# Tuning a minibinder against a HicA family toxin

The target is a bacterial HicA family toxin from a type II toxin-antitoxin system.

Target sequence: MARRFSRKSKDLLKALRRLGYTLHRGRGDHTKVLFIAPCADGSDFKFSFPVDRGEIPEGTFRAMLNQAGGLNEEQLLGALEGTFTETDYRALIASRTRTELLRLTMGRRFRS

Starting binder sequence: SRRERKRQLKRQRTAAYREFKRLDRELERAERRGASKKTINRISDKAYRAYQEIDRLTAMINAL

Predicted structure:
């Protein structure tokens, strides 16, 4: 059976920090995460999204994986375990064009 | 009011998302016709600016 990443905000934030994200506390229960890395053409791509305190609904969690440039649960588990590093994550981002990253991060985010 | 301000920002974000989608369709058409790298980059820059605007508006909404 495939391992599942815990959908707790604390675990997600820990994994993201290990991948190189900086965390910025906002008002109330909001934390903003931020990461900047070059994509395939060498230009910087900015990844930023809010993470609300507590358990993350499944649909929101899937959207966050996309907002991080197309991560999967195994990669997030690897970040906690040290088997998927910031260097690995930067290499993943560098393998994608800006257009690919835009389409990954912006897919179906705003339905309401 | 704060609620009114939040509503206004959400409308702006929806408009920015629509602009992003328009630009993505324009980019797809340019890719299909084999447009130059310069043309692709120009459209992609506009799409990235829309993406950044959505991020900015989201931060403002969450700060309210």
């Amino acid at each position: 059976m495939a391992r599942r990443f815990s959908r707790k905000s604390k675990d997600l934030l820990k994994a993201l920090r290990r991948l190189g994200y900086t965390l910025h506390r906002g008002r109330g229960d909001h934390t903003k995460v931020l990461f900047i890395a070059p994509c395939a053409d060498g230009s910087d791509f900015k990844f930023s999204f809010p993470v609300d305190r507590g358990e993350i609904p499944e649909g929101t969690f899937r959207a966050m994986l996309n907002q991080a440039g197309g991560l999967n649960e195994e990669q997030l588990l690897g970040a906690l375990e040290g088997t998927f590093t910031e260097t690995d994550y930067r290499a993943l981002i560098a393998s994608r064009t800006r257009t690919e990253l835009l389409r990954l991060t912006m897919g179906r985010r705003f339905r309401s | 009011s704060r609620r009114e301000r939040k509503r206004q920002l959400k409308r702006q974000r929806t408009a920015a998302y629509r602009e992003f989608k328009r630009l993505d369709r324009e980019l797809e058409r340019a890719e299909r016709r084999g447009a130059s790298k310069k043309t692709i980059n120009r459209i992609s820059d506009k799409a990235y600016r829309a993406y950044q605007e959505i991020d900015r508006l989201t931060a403002m909404i969450n700060a309210l």

Every structure and every change in binding described here comes from computation, not from measurement.

## The target's helical face

In the starting design, our first baseline, the binder's Phe20 (first helix) lies against the target's Leu102 and Met106. Its Asp55 (second helix) forms a salt bridge with the target's Lys46 and a hydrogen bond with Ser48. With F20V and D55N, does predicted binding match, exceed or fall short of the baseline's?

It falls far short, and no reliable complex emerges. Valine may be too small to cover the hydrophobic patch, and asparagine gives up a charge, but this trial cannot separate the two effects.

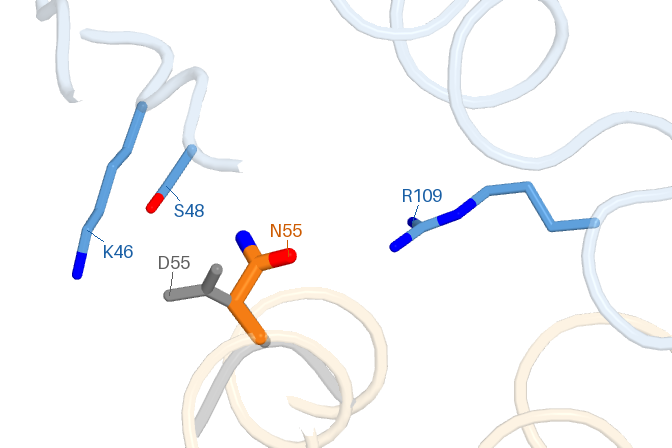
D55N laid onto the baseline's pose near the target's Lys46, Ser48 and Arg109, with the old side chain gray, the new one orange and target residues blue. In every panel, a dashed line is a polar contact in that particular model; the text follows the consensus of the predictions, so the two can differ.

The next trial changes Phe20 again, along with the binder's Glu31, a first-helix residue that forms a salt bridge with the target's Arg103. What do F20H and E31N do to predicted binding?

They weaken it greatly, leaving the binder's placement uncertain. Histidine is probably too polar for a leucine and methionine surface, and asparagine cannot offset arginine's charge. Either could be responsible.

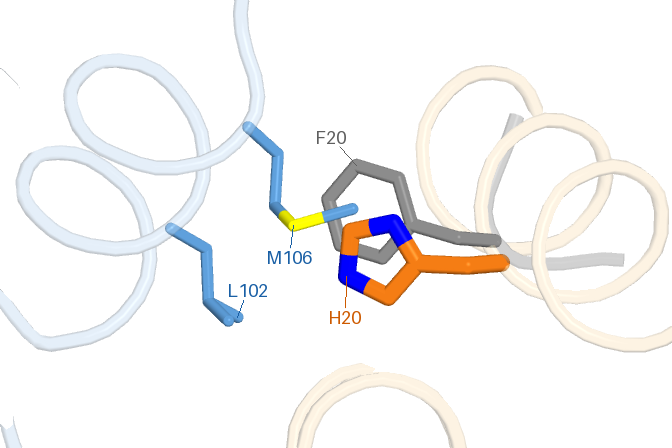
F20H overlaid on the baseline's pose, beside the target's Leu102 and Met106.

E31P replaces the same partner of the target's Arg103, while A47G trims a second-helix alanine that only grazes the target's Leu102. Is this pair bad news for binding?

Yes, very bad news in the prediction, which finds no dependable arrangement. Besides the loss of the acid, proline and glycine both tend to destabilize helices, so the fold may suffer.

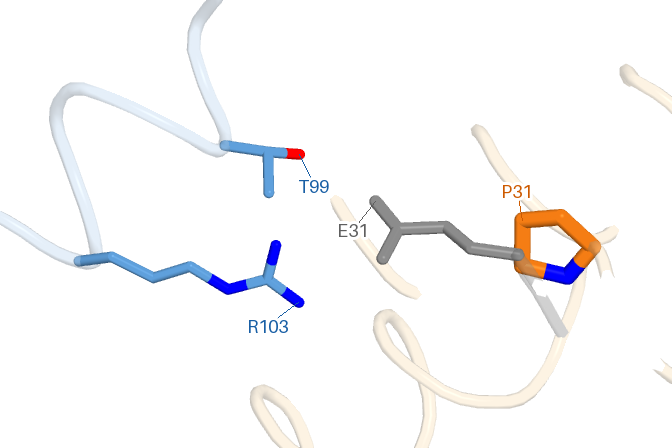
E31P overlaid on the baseline's pose, near the target's Thr99 and Arg103.

On the binder's second helix, Ala47 brushes the target's Leu102, Asn62 rests on its His30, and Ala63 just reaches its Arg27. Do A47W, N62Q and A63Y improve predicted binding?

No, they make it much worse, and no convincing complex forms. Tryptophan may crowd the space beside Leu102, although the other replacements could contribute.

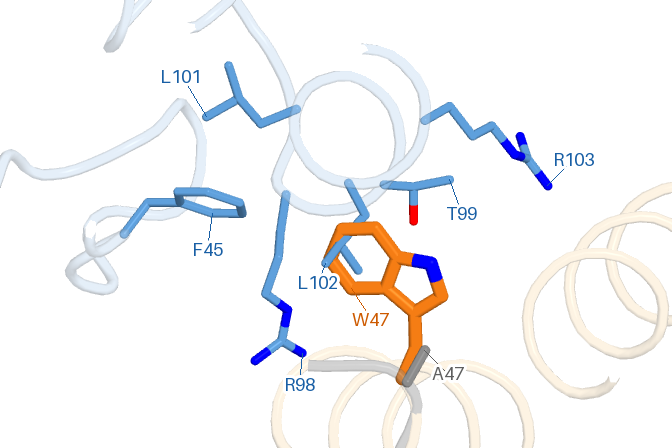
A47W overlaid on the baseline's pose, among target residues including Phe45, Arg98 and Leu102.

Could E31L alone, which puts leucine in place of the binder's acid facing the target's Arg103, boost affinity?

No, predicted affinity drops sharply, and the binder has no well-defined position. Because this replacement stands alone, it shows that Glu31 matters, most likely through its salt bridge.

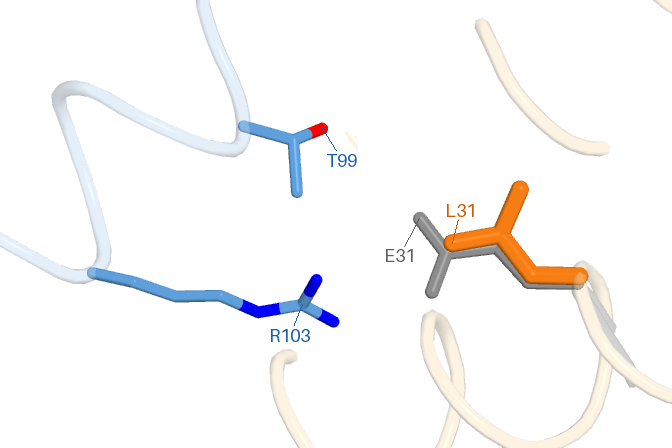
E31L overlaid on the baseline's pose, near the target's Thr99 and Arg103.

## The edges of the interface

The binder's Ser44, on the second helix, hydrogen-bonds to the target's Arg98. Does the S44T variant retain, exceed or fall short of the baseline's predicted binding?

It exceeds it and becomes the baseline. Thr44 leans on the target's Arg98 and hydrogen-bonds to its Thr99. The added methyl group probably supplies packing while the hydroxyl still finds a partner.

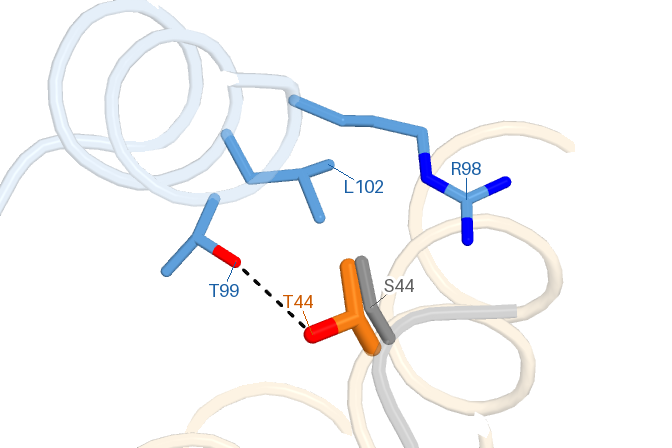
S44T with the target's Arg98, Thr99 and Leu102.

Along the binder's first helix, Lys21 has no lasting contact, Asp24 packs against the target's Arg103 and pairs with its charge, and Glu31 pairs with it too. What do K21S, D24Q and E31N do to predicted binding?

They weaken it severely, and no trustworthy complex remains. Neutral amides leave Arg103 without its acidic partners, a likely cause, though Asp24's own share is not isolated.

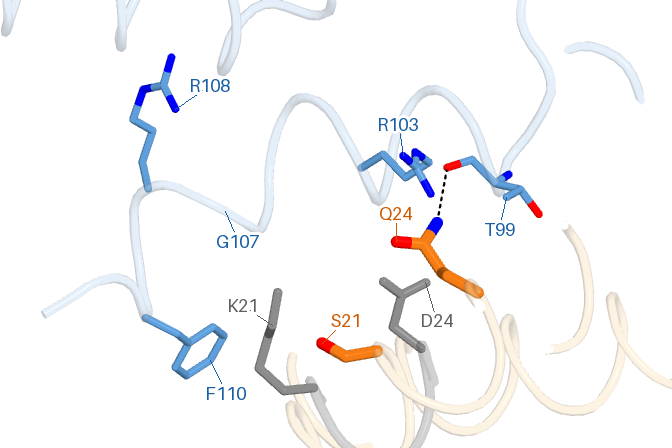
D24Q and K21S, with target residues including Thr99, Arg103 and Arg108.

In the baseline, the binder's Glu28 (first helix) forms a salt bridge with the target's Arg108, and Asn62 lies on the target's His30. Are E28R and N62Y bad news for binding?

No, they are predicted to be good news, and both join the baseline. Tyr62 spans the target's His30 and Pro50, rings that suit an aromatic partner. Arg28 lies against the target's Arg103 despite their like charges. The tyrosine's broader contact may outweigh that repulsion, but neither replacement is tested alone.

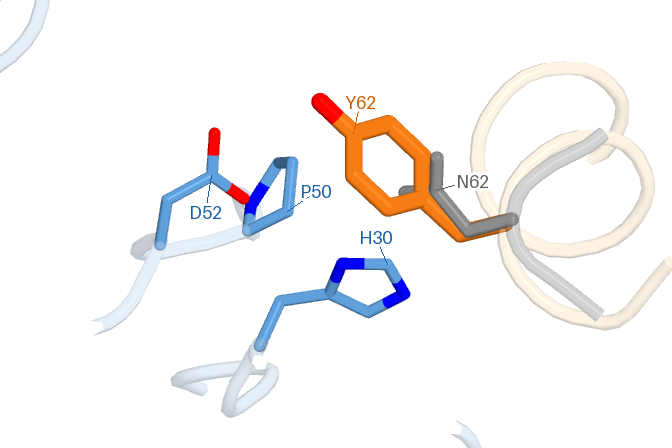
N62Y with the target's His30, Pro50 and Asp52.

On the binder's first helix, Arg13 now has no persistent contact, while Tyr17 sits against the target's Met106 and Phe110. Do R13P and Y17F improve predicted binding?

No, they make it far worse. Phe17 keeps the tyrosine's contacts and Pro13 gains none, but the binder's Tyr51 loses touch with the target's Thr105. Proline may distort the helix and disturb packing elsewhere.

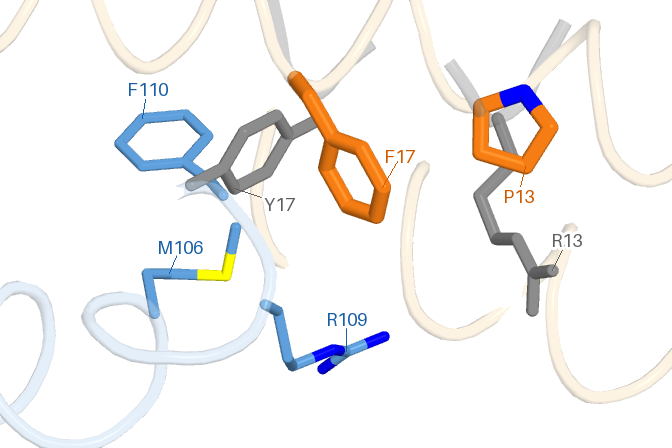
Y17F and R13P, with the target's Met106, Arg109 and Phe110.

## The Lys46 strand and nearby surfaces

The binder's Asp55 still forms its salt bridge with Lys46, on a strand of the target. Could D55Y boost affinity?

No, it is predicted to reduce it. Tyr55 rests on the target's Ser48 and no longer engages Lys46. A large, rigid ring may fit poorly against this strand.

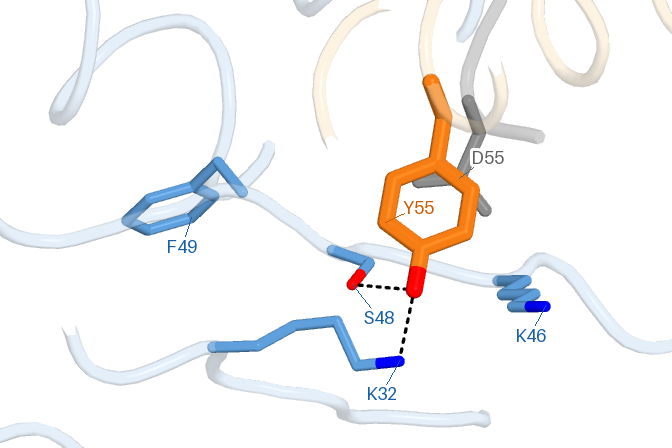
D55Y with the target's Lys32, Lys46, Ser48 and Phe49.

D55Q replaces that same partner of the target's Lys46. It comes with K21G and I40K, at positions on the binder's first and second helices that make no regular target contact. Does this variant match, exceed or fall short of the baseline's predicted binding?

It exceeds it, and all three replacements are carried forward. Gln55 hydrogen-bonds to the backbone of the target's Lys46, while Gly21 and Lys40 remain out of contact. Glutamine's longer reach may suit the strand, but the gain belongs to the set as a whole.

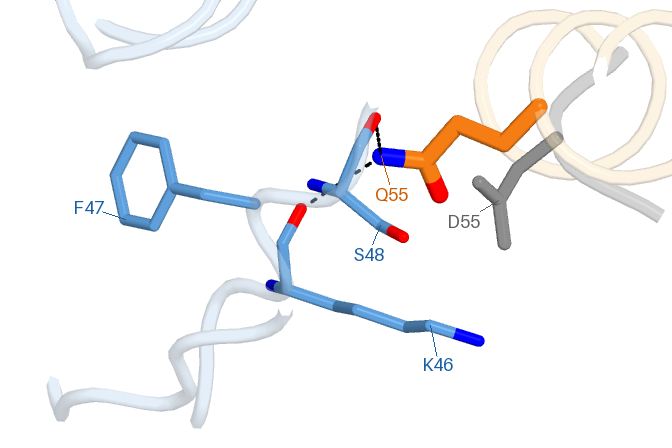
D55Q with the target's Lys46, Phe47 and Ser48.

The binder's Tyr17 now packs against the target's Met106, Gln55 bonds to the target's Lys46 backbone, and Tyr62 covers its His30 and Pro50. What do Y17D, Q55L and Y62E do to predicted binding?

Nothing notable: it holds steady, and the baseline stays. Asp17 only skims Met106, and Leu55 lies on Lys46 and Ser48. Glu62 hydrogen-bonds to His30 and keeps contact with Pro50, but approaches the target's like-charged Asp52. Gains and losses may cancel, or these positions may simply be tolerant.

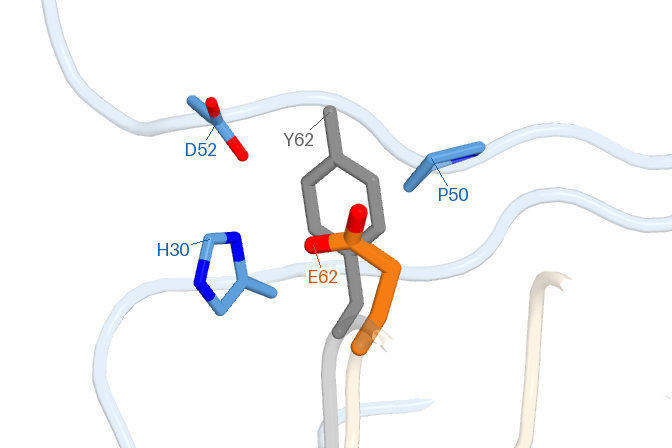
Y62E with the target's His30, Pro50 and Asp52.

Is Y17R, which replaces only the binder's ring resting on the target's Met106, bad news for binding?

No, the prediction is neither good nor bad, so Tyr17 stays. Arg17 leaves Met106 and makes only glancing contact with the target's Arg108. The ring's packing here appears dispensable.

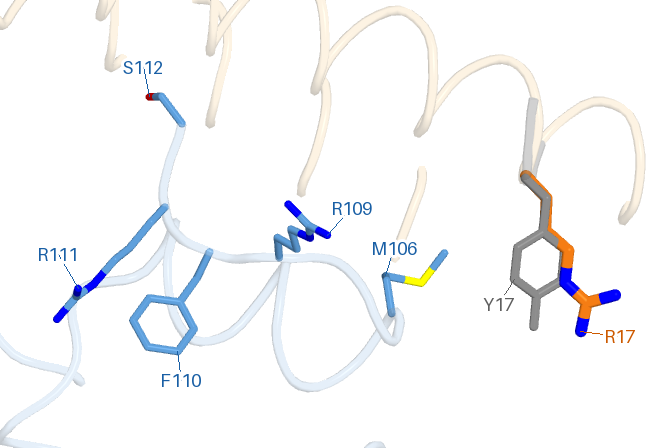
Y17R with target residues including Met106, Arg109 and Phe110.

Does Q55I, which removes the binder's amide bonded to the target's Lys46 backbone, improve predicted binding?

No, it is roughly neutral, and Gln55 is kept. Ile55 nestles against the target's Lys46 and Ser48, as leucine did. Packing by a medium-sized side chain apparently can stand in for the hydrogen bond.

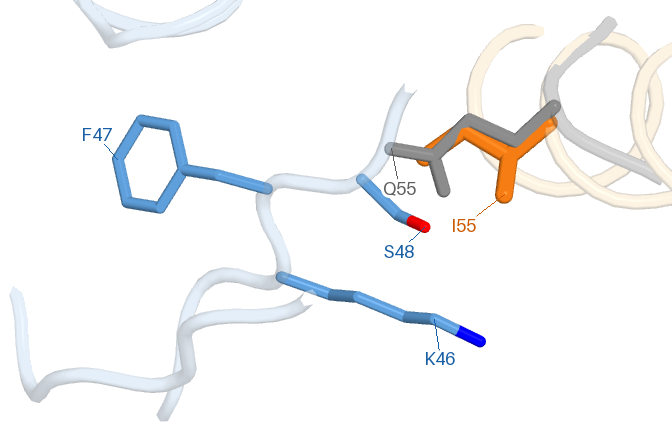
Q55I with the target's Lys46, Phe47 and Ser48.

## Around Phe45, Leu102 and Arg103

The binder's second-helix Tyr48 and Tyr51 both contact the target's Phe45 and Leu102 and hydrogen-bond to its Lys46 backbone. Tyr48 also reaches the target's Arg98, and Tyr51 its Thr105 and Met106, where the binder's Tyr17 rests too. Could Y17I, Y48I and Y51M boost affinity?

No, predicted affinity falls steeply, with no credible complex. Since position 17 tolerates change, losing the central tyrosines is the likelier cause. Isoleucine and methionine offer neither their flat rings nor their hydroxyls.

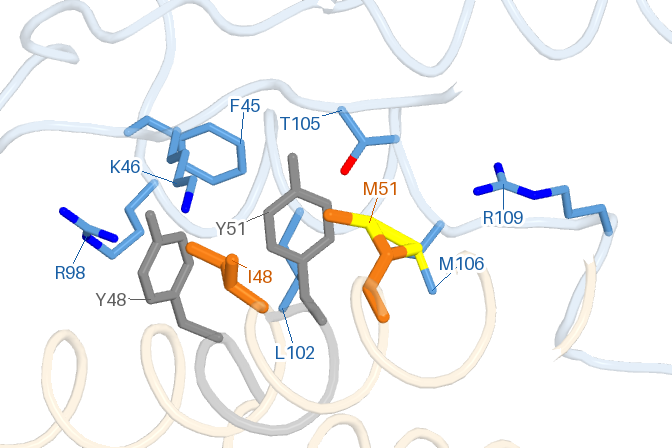
Y51M and Y48I, with target residues including Phe45, Lys46, Leu102 and Met106.

E31L returns, now on a baseline that has changed elsewhere but still pairs the binder's Glu31 with the target's Arg103. Does the variant retain, exceed or fall short of the baseline's predicted binding?

It falls far short again. Leu31 scarcely reaches Arg103, and the binder's Asp24 stops packing against that arginine. Glu31 may therefore help hold Arg103 in place for its other partner.

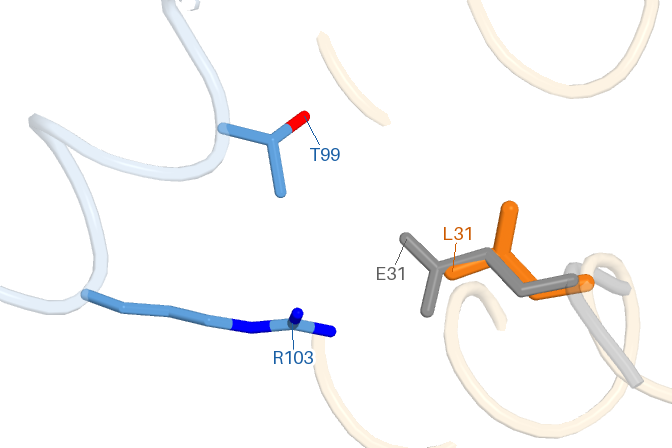
E31L with the target's Thr99 and Arg103.

The binder's Phe20 covers the target's Leu102 and Met106, and its first-helix Leu27 meets the target's Thr99. Its Tyr48 contacts the target's Phe45, Arg98, Leu102 and Lys46 backbone. What do F20T, L27R and Y48H do to predicted binding?

They weaken it drastically, and the binder's placement becomes unreliable. Smaller polar residues probably leave the hydrophobic center poorly filled, while Arg27 adds positive charge facing an already basic helix. Their separate costs are unknown.

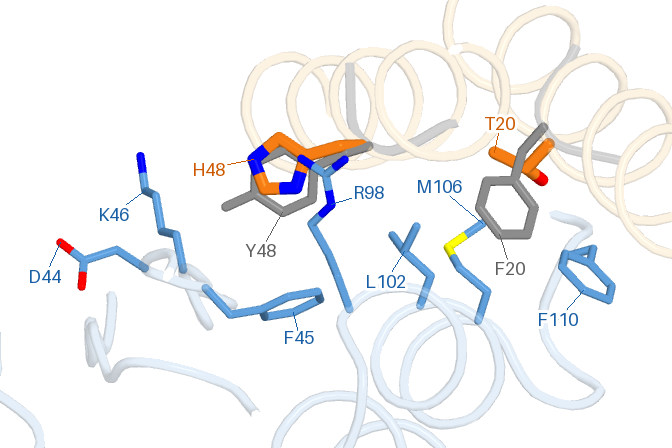
Y48H and F20T overlaid on the baseline's pose, with target residues including Phe45, Lys46, Leu102 and Met106.

The binder's Arg28 lies against the target's Arg103, Ala47 grazes the target's Leu102, and Tyr48 has the contacts just described. Are R28E, A47L and Y48V bad news for binding?

Yes, predicted binding declines. Glu28 forms a salt bridge with the target's Arg111, and Leu47 still only brushes Leu102. Val48 keeps Leu102 but loses Phe45, Arg98 and the backbone hydrogen bond, which plausibly outweighs the new charge pair.

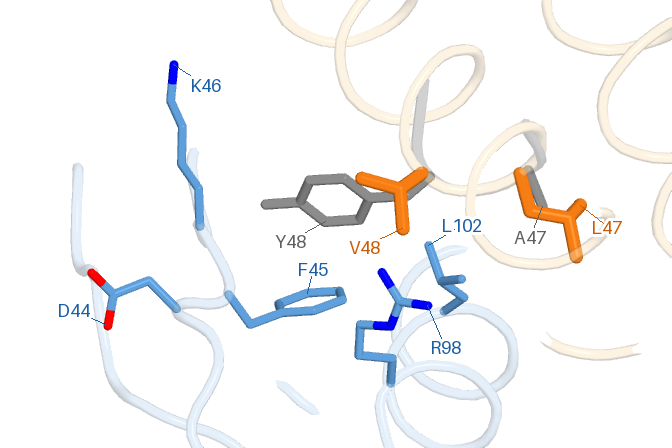
Y48V and A47L, with target residues including Phe45, Lys46, Arg98 and Leu102.

Does Y17F on its own, removing the hydroxyl from the binder's ring on the target's Met106, improve predicted binding?

No, it is about neutral, and the baseline stands. Phe17 packs against Met106 as tyrosine does. This points to proline as the problem in the earlier R13P and Y17F trial, although the baseline has changed since.

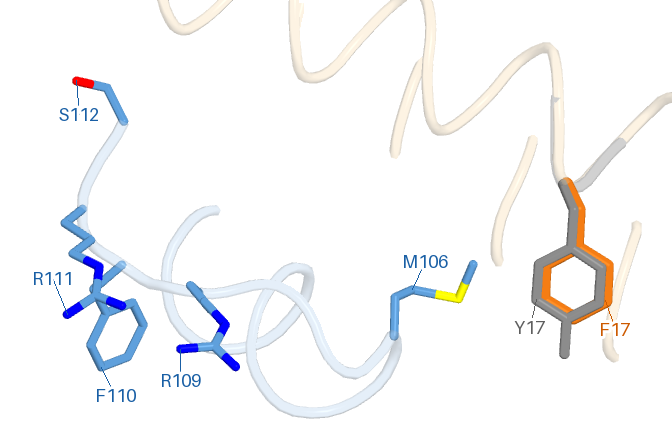
Y17F with target residues including Met106, Arg109 and Phe110.

## What the target wants from a binder

The best design carries K21G, E28R, I40K, S44T, D55Q and N62Y. It is predicted to bind far better than the starting design, with a confidently modelled interface.

Final binder sequence: SRRERKRQLKRQRTAAYREFGRLDRELRRAERRGASKKTKNRITDKAYRAYQEIQRLTAMIYAL

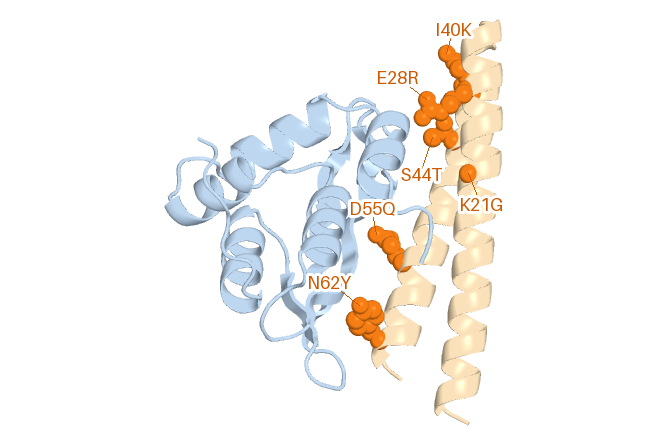
The final complex, with the target pale blue, the binder pale orange and side chains that differ from the start as orange spheres.

The predictions favor an aromatic center. The binder's Phe20 covers the target's Leu102 and Met106, while Tyr48 and Tyr51 combine packing on Phe45 and Leu102 with hydrogen bonds to the Lys46 backbone. Every variant that changes any of these three fares worse, though always with other replacements present.

They also favor acids facing the target's arginines. The evidence is clearest for the binder's Glu31, which shares the target's Arg103 with Asp24. The binder's Asp45 pairs with the target's Arg98 but is never varied. Beside it, threonine at position 44 outperforms serine, apparently by adding packing while keeping a hydroxyl.

Other binder positions allow more choice. Position 55 accepts glutamine, isoleucine or leucine against the target's strand. Tyrosine at 62 covers the target's His30 and Pro50, though glutamate is tolerated in one combination, and position 17 accepts aromatic or charged side chains.

The predictions argue against removing the acid at 31, placing tyrosine at 55 and, less directly, shrinking the central aromatics or putting proline into the binder's helices.